Engineer: The target is a DUF547 domain-containing protein from Bacteroidota.

Target sequence: MRPLKLVTLLFFLTQVLVAQNSSVSHEKWDAFLKNHVNAVGQVNYKEIKKNSAELEGYLKVLESAQPTKSWTKNESKAYWINAYNAFTVKLIVDNYPLKSIKDIGSPWDKKFIKLANKIYTLNDIENKILRPQYQDARIHFAIVCAAKSCPILRNKAYFPATLDKQLDESAKLFLSDTSRNKISVSKIEISEIFTWFNSDFTKNMKLIAYLNQFSPVKIASNAKITNITYNWTLNE

Starting minibinder sequence: SLFEGFPPLGRMTPADMVDAFLIKLGQVEDDLAADPEYAREQMYEKIADIREDNANDDDDDVEERIEELEERLEEALQ

Co-folded model of the target and the binder:
């Protein structure tokens, strides 16, 4: 075999291997979100139910490949964040009309997420993948439960290249949103998620110290902490 | 309601459910003292739900945490 043909064959093989190891594109999800979610996170579930082809097109992208060890951490993390949110939208659309995700029987334990040869629940994605594998509490500001008091569903997908910036942005948006958290120097009324997932926020510091990384104001270390009422009504 | 702000069953792991209940229990201690028999009945109903959910997850450490929650509940009801 001539040296030139061998080098050409080797170059072609490396190109094929790189392509097979690439993450999936989230551009279909980004386009869907821009079409169906406004700037404050209200979702047009009625219109999605009338024509779900755009949503189903992205779900097929998620089904085509799942994270492998060759994916970067941010490629894998973005995949599972977007998957959680896309399948939450699918769950709501499949049960629409409804007043709350809580009206669905066992919504987080429902086995409806078919990816390759495995069936996932929303709980599997959050509590068996996202939380233990990445140990990044900012995930809680990015994944949604279709309720008005959960973090907003953004009208932009999470992308691997910008993921860390996007997670910081989502944390800051959540803490500055006065419908979800009321924060002052001496008193805070914060989302129940800080109680439910307390261990994720307090691994390395006190809760107030964690909040001060993203808070619109610096919270005093002895500030009074209470929770704001969690509104489970649908985020539409 | 006594359970305002308690996490829904299945929203998190049974271990995290117990930890969240311990925090919420501390926030509602005065309400517990106002009607201790009602509080006991309602809290043990929720603990039974967590035990049922834990039976599906095979996490032995969770039962020790449930016992801690039960001890804390009984202390608050005295």
């Amino acid at each position: 075999m001539r040296p030139l043909k061998l080098v050409t064959l080797l170059f072609f093989l490396t190109q094929v291997l790189v392509a097979q190891n690439s993450s999936v594109s989230h551009e279909k999800w980004d386009a869907f979100l821009k079409n169906h979610v406004n700037a404050v996170g209200q979702v047009n579930y009625k219109e999605i139910k009338k024509n779900s082809a755009e949503l189903e097109g992205y779900l097929k992208v998620l089904e085509s490949a799942q994270p492998t060890k060759s994916w970067t951490k941010n490629e894998s993390k973005a995949y599972w964040i977007n998957a959680y949110n896309a399948f939450t939208v699918k769950l709501i659309v499949d049960n629409y009309p409804l007043k709350s995700i809580k009206d669905i029987g066992s919504p987080w334990d429902k086995k409806f997420i078919k990816l390759a040869n495995k069936i996932y629940t929303l709980n599997d994605i959050e509590n068996k993948i996202l939380r233990p594998q990445y140990q990044d509490a900012r995930i809680h500001f990015a994944i949604v439960c279709a309720a008005k008091s959960c973090p907003i569903l953004r009208n932009k997908a999470y992308f691997p290249a910008t993921l860390d910036k996007q997670l910081d942005e989502s944390a800051k948006l959540f803490l500055s949103d006065t419908s979800r958290n009321k924060i002052s120097v001496s008193k805070i009324e914060i989302s129940e998620i800080f109680t439910w997932f307390n261990s994720d926020f307090t691994k390395n510091m006190k809760l107030i110290a964690y909040l001060n990384q993203f808070s619109p104001v610096k919270i005093a270390s002895n500030a009074k902490i209470t929770n704001i009422t969690y509104n489970w009504t649908l985020n539409e | 309601s006594l359970f305002e702000g308690f996490p829904p069953l299945g929203r998190m792991t049974p271990a995290d459910m117990v930890d969240a209940f311990l925090i919420k229990l501390g926030q509602v201690e005065d309400d517990l003292a106002a009607d201790p028999e009602y509080a006991r009945e309602q809290m043990y109903e929720k603990i039974a739900d967590i035990r049922e959910d834990n039976a599906n997850d095979d996490d032995d450490d969770v039962e020790e945490r449930i016992e801690e929650l039960e001890e804390r509940l009984e202390e608050a009801l005295q």

All structures and binding outcomes here are computed, and none has been measured.

After the binder mutation M12P, does binding to the target go down?

Analyst: No, predicted binding goes up, so M12P is kept. Met12, in a binder loop, lies against the target's Trp196 and Phe197, while proline reaches only Phe197. Its ring restricts the backbone, which may steady the loop enough to outweigh the lost contact.

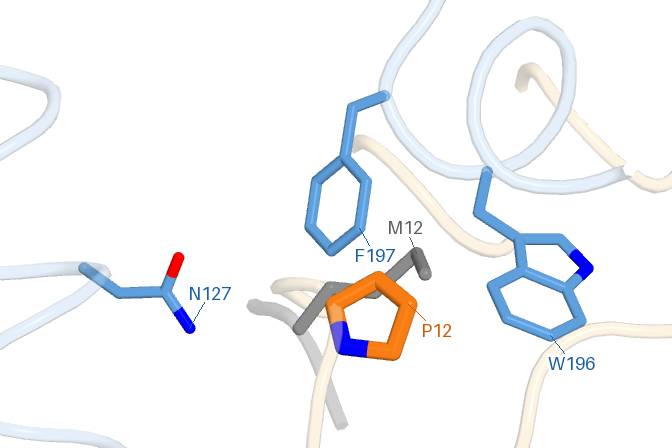
M12P with target Asn127, Trp196 and Phe197, showing the old side chain in gray, the new one in orange and target residues in blue. Here and below, any dashes link polar atoms that lie close in one sampled model; the description keeps to bonds found in a majority of the models.

Engineer: Does R11M, next door, impair binding?

Analyst: No, it improves predicted binding and joins M12P. The binder's Arg11 rests against target Trp108 and Phe197 and forms a salt bridge with Glu126. Methionine gives up that bridge but adds target Cys145, Trp196 and Trp232, and the backbone hydrogen bond to target Asn127 stays. A flexible, nonpolar chain plausibly suits this aromatic pocket. Elsewhere, binder Glu4 loses a hydrogen bond to target Thr229.

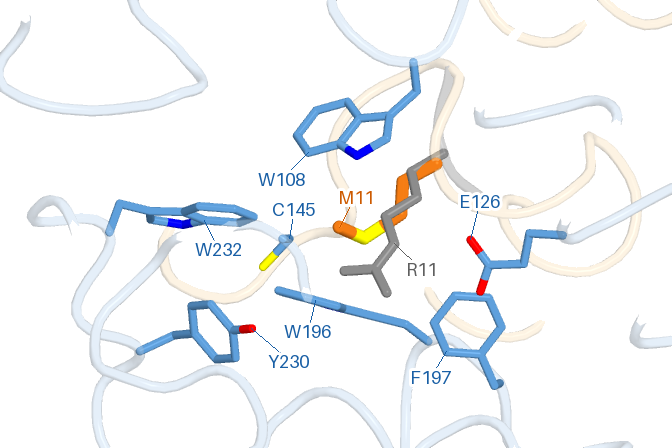
R11M among target Trp108, Glu126, Cys145, Trp196, Phe197 and Trp232.

Engineer: Does a variant with F6L and D16L lose or gain affinity relative to the best design so far?

Analyst: It loses predicted affinity and is dropped. Binder loop position 6 only grazes target Trp196 with either residue. In the binder's first helix, Asp16 has a salt bridge to target Arg131, which leucine replaces with nonpolar contact to Arg131 and Phe197. Binder Met11 also loses its bond to target Asn127. Removing the charge pair is a plausible cost, but neither mutation is tested alone.

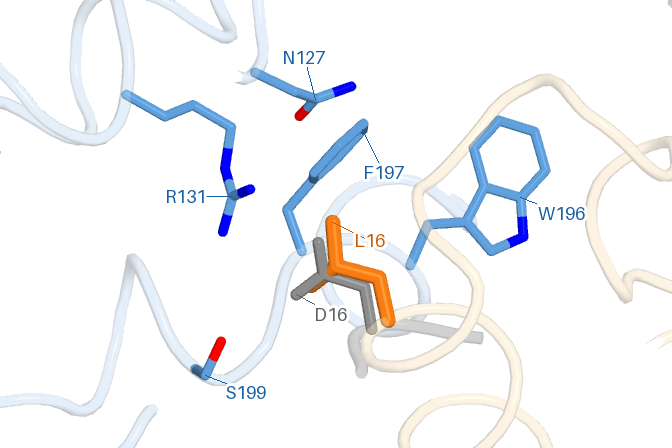
D16L with target Asn127, Arg131 and Phe197.

Engineer: Does the P7I variant outperform the best design so far at binding?

Analyst: No, it is predicted to underperform by a wide margin, so Pro7 stays. This binder loop proline sits against target Trp196, which isoleucine hardly reaches. The backbone hydrogen bond to Trp196 moves from binder Gly5 to Phe6, and binder Gln27 loses its bond to target Asn227. Proline probably supplies both a surface for the tryptophan and a shape for the loop.

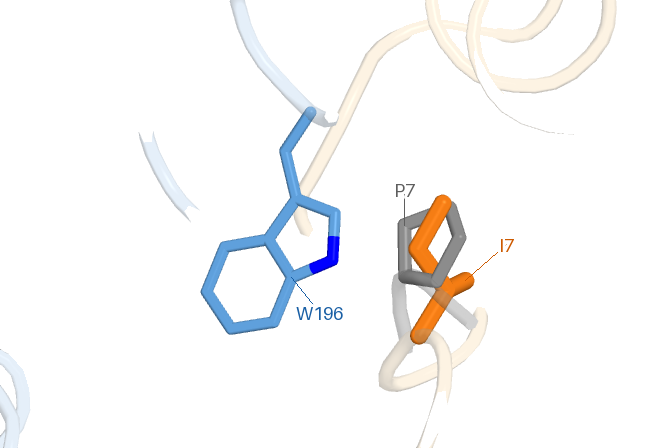
P7I beside target Trp196.

Engineer: Are G5F and F6I together expected to enhance or reduce affinity?

Analyst: They are expected to reduce it, and neither is kept. Binder position 5 retains its backbone bond to target Trp196, and position 6 still only brushes that residue. However, binder Pro8 shifts from target Trp196 to Lys102, and binder Met11 leaves target Cys145. The loop seems to settle differently, and either mutation could be responsible.

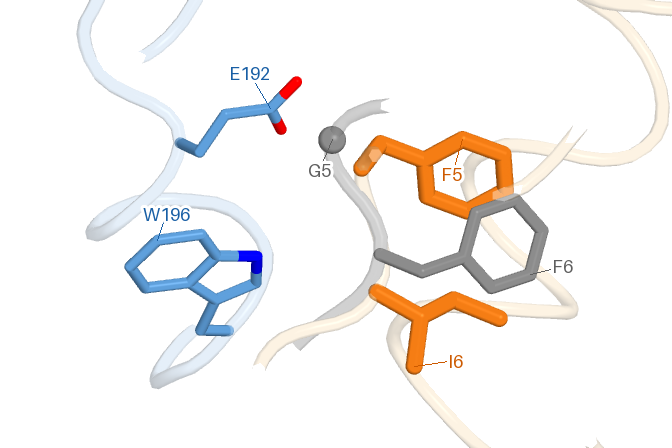
G5F and F6I with target Glu192 and Trp196.

Engineer: After G10N and I23T, does binding go down?

Analyst: Yes, predicted binding falls sharply, and both are discarded. In the binder loop, Asn10 keeps glycine's backbone bond to target Asn123 and adds a hydrogen bond to Asp109. In the first helix, binder Ile23 meets target Thr195 and Asn198, whereas the smaller, polar threonine meets only Thr195. Binder Pro8 also leaves target Trp196. An added hydrogen bond evidently guarantees no gain, though this step cannot divide the blame.

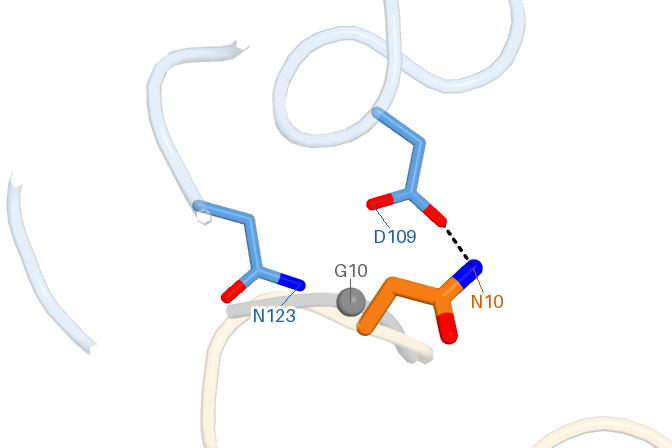
G10N with target Asp109 and Asn123.

Engineer: Does D19N impair binding?

Analyst: Yes, modelled binding is severely impaired, so Asp19 remains. This residue in the binder's first helix has no lasting contact with the target, and asparagine merely skims target Asn198 and Ser199. The losses are elsewhere: binder Met11 parts from target Phe197 and Trp232, and binder Gln27 from target Asn227. The charge may matter indirectly, but the local contacts don't explain so large a drop.

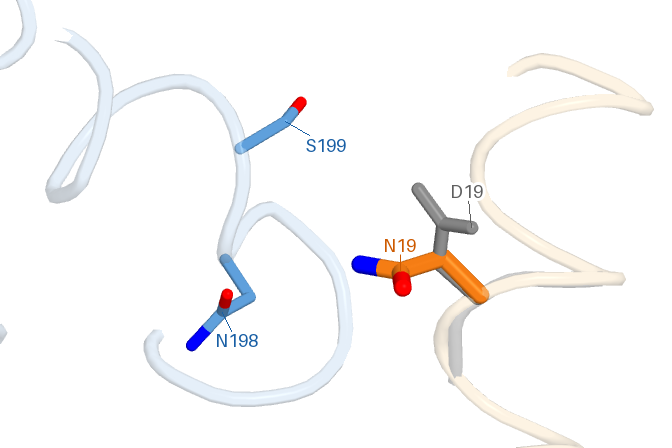
D19N near target Asn198 and Ser199.

Engineer: Does the D60E variant lose or gain affinity?

Analyst: It loses affinity in the prediction and is set aside. Neither acid at this binder loop position engages the target consistently. Binder Met11 loses contact with target Trp232, but how a longer side chain at position 60 would cause that is unclear.

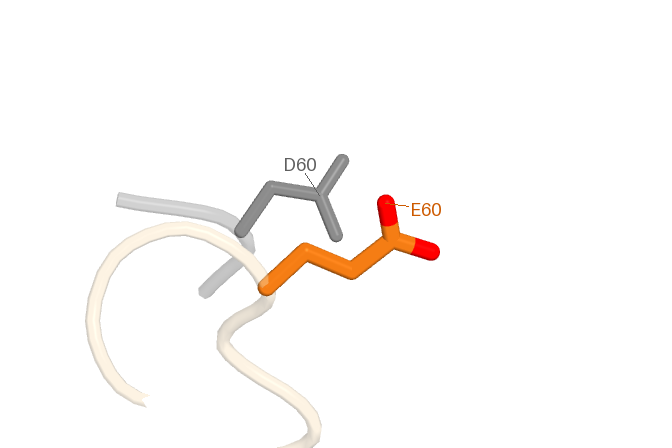
D60E, with no target residue close enough to draw.

Engineer: Does I23V outperform the best design so far?

Analyst: No, it is predicted to bind less well, so isoleucine stays. Binder Ile23 spans target Thr195 and Asn198, while valine, one carbon smaller, scarcely meets Thr195. Binder Ala20 loses that threonine too, and binder Pro8 and Met11 lose target Trp196 and Phe197, respectively. Since valine is also nonpolar, reach seems to matter here.

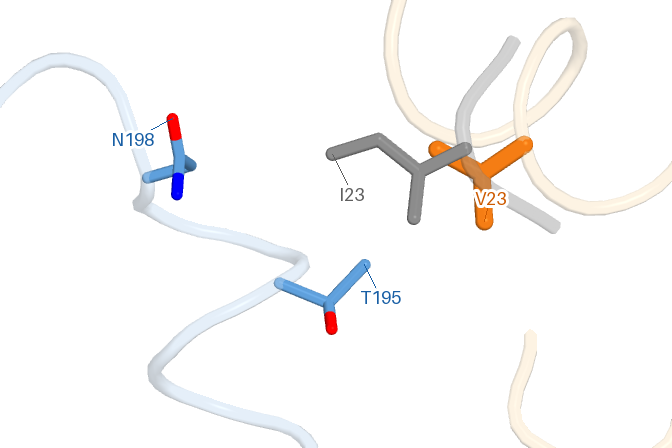
I23V with target Thr195 and Asn198.

Engineer: Are M11R and P14L together expected to enhance or reduce affinity?

Analyst: They are expected to enhance it, and with M12P they make the best design so far. The binder's restored Arg11 regains its salt bridge to target Glu126 and keeps Trp108 and Phe197, giving up Cys145, Trp196 and Trp232. Position 14, in the binder's first helix, makes no sustained target contact as proline or leucine.

Farther away, binder Asp57 gains a hydrogen bond to target Ser106, and binder Arg65 forms a salt bridge with target Asp109, which no longer has the like charge of binder Asp53 nearby. Binder Ala20 and Gln27 lose their contacts with target Thr195 and Asn227. Methionine beats arginine when Pro14 is present, so Leu14 appears to be the helpful change, perhaps by altering how the helices sit.

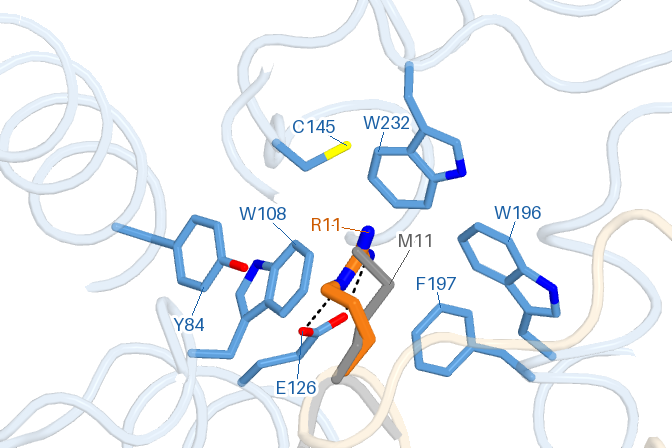
M11R among target Trp108, Glu126, Cys145, Trp196, Phe197 and Trp232.

Engineer: After L9P and P12G, does binding go down?

Analyst: Yes, computed binding drops steeply, and the pair is rejected. Binder loop position 9 is at the fringe of target Trp108 with either residue. Binder Pro12 leans on target Phe197, whereas glycine makes only faint contact there and with Asn123 and Asn127. Binder Arg11 loses its backbone bond to target Asn127, and binder Asp57 its bond to target Ser106. Both mutations change backbone freedom, so either could distort the loop.

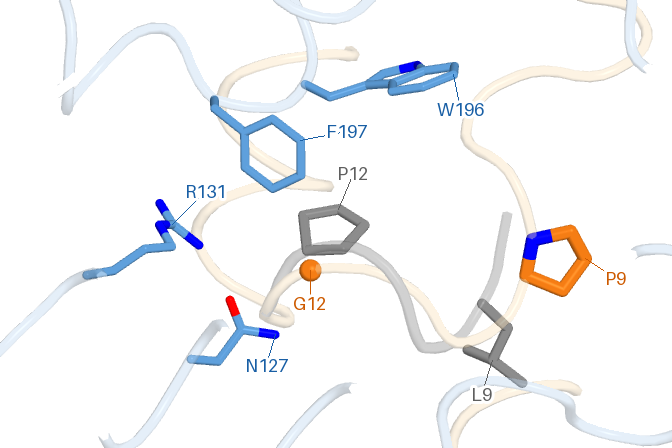
P12G and L9P with target Asn127, Arg131, Trp196 and Phe197.

Engineer: Does L9P alone impair binding?

Analyst: Yes, predicted binding is greatly impaired, so Leu9 stays. The glancing contact with target Trp108 is unchanged, but binder Asp57 loses its bond to target Ser106, and binder Arg65 its salt bridge to target Asp109. Proline may force a backbone shape that shifts the binder. Because L9P is enough for a large loss, the previous step says little about P12G itself.

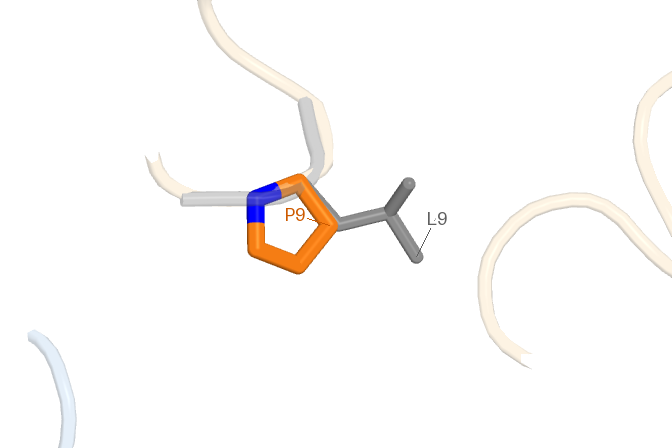
L9P, with no target residue near enough to show.

Engineer: With Arg11 and Leu14 now in the binder, does P7I lose or gain affinity?

Analyst: It loses predicted affinity and is not kept. Isoleucine again gives up most of proline's contact with target Trp196, and binder Gly5 loses its bond there. New contacts, from binder Phe6 to target Lys102 and Trp232 and from binder Pro12 to Trp196, apparently fail to compensate.

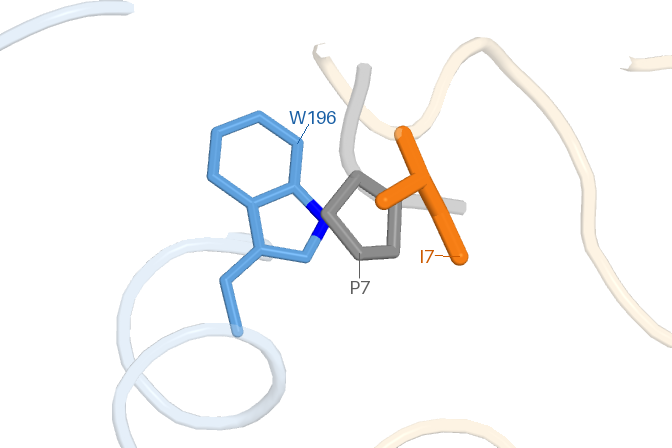
P7I with target Trp196.

Engineer: Does the P12W variant outperform the best design so far?

Analyst: No, its modelled binding is weaker, so Pro12 remains. Tryptophan lies against target Trp196 instead of Phe197. Binder Pro8 loses Trp196, and binder Gly5 switches its backbone bond to target Trp232. The bulky ring seems to rearrange the loop. Methionine and tryptophan both reach Trp196 and both trail proline, which suggests that compactness and rigidity count for more here.

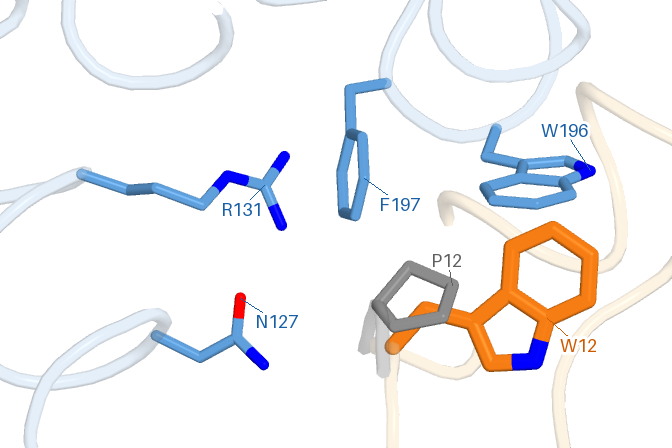
P12W with target Asn127, Arg131, Trp196 and Phe197.

Engineer: Is I23V on the current design expected to enhance or reduce affinity?

Analyst: It is expected to reduce it, and Ile23 is retained. Valine holds on to target Thr195 this time but misses Asn198, with no contact changes elsewhere. That supports the idea that isoleucine's extra reach is useful.

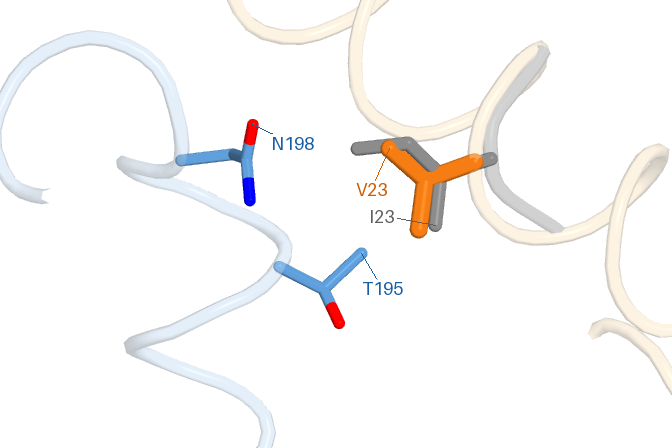
I23V beside target Thr195 and Asn198.

Engineer: Which design is best overall?

Analyst: The one carrying M12P and P14L, with its original Arg11 restored. It is predicted to bind far better than the starting design, and its interface is modelled with confidence.

Final sequence: SLFEGFPPLGRPTLADMVDAFLIKLGQVEDDLAADPEYAREQMYEKIADIREDNANDDDDDVEERIEELEERLEEALQ

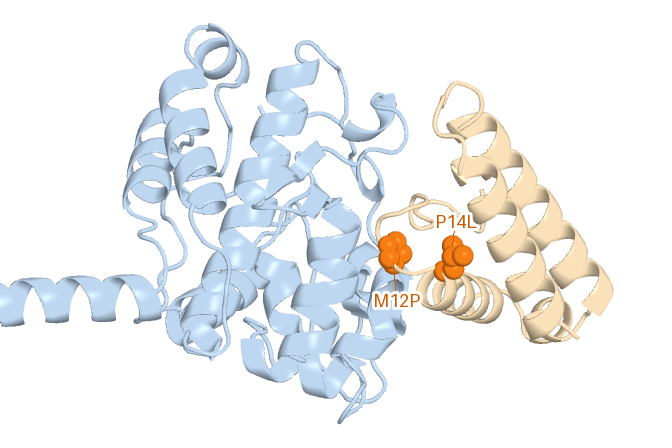
The whole final complex, with the target in pale blue, the binder in pale orange and the side chains changed by M12P and P14L as orange spheres.

Engineer: What does this target want from a binder?

Analyst: The predictions favor a well-shaped loop over the target's aromatic patch of Trp108, Trp196, Phe197 and Trp232. Binder prolines at 7, 8 and 12 cover those rings, while binder Gly5 and Gly10 make backbone bonds to target Trp196 and Asn123. Binder position 11 suits a long side chain: methionine fits, as does arginine, which also pairs with target Glu126. Leucine is favored over proline at binder position 14, apparently indirectly.

Around the patch, the favored design sets binder Ile23 against target Thr195 and Asn198 and bonds binder Asp57 to target Ser106. It also matches charges, pairing binder Asp16, Lys24 and Arg65 with target Arg131, Glu192 and Asp109, respectively.

In the binder, the predictions argue against isoleucine at 7, proline at 9, bulk at 12 and a smaller side chain at 23. They also disfavor D19N and D60E, so even a conservative mutation at a residue with no direct hold on the target can carry a cost.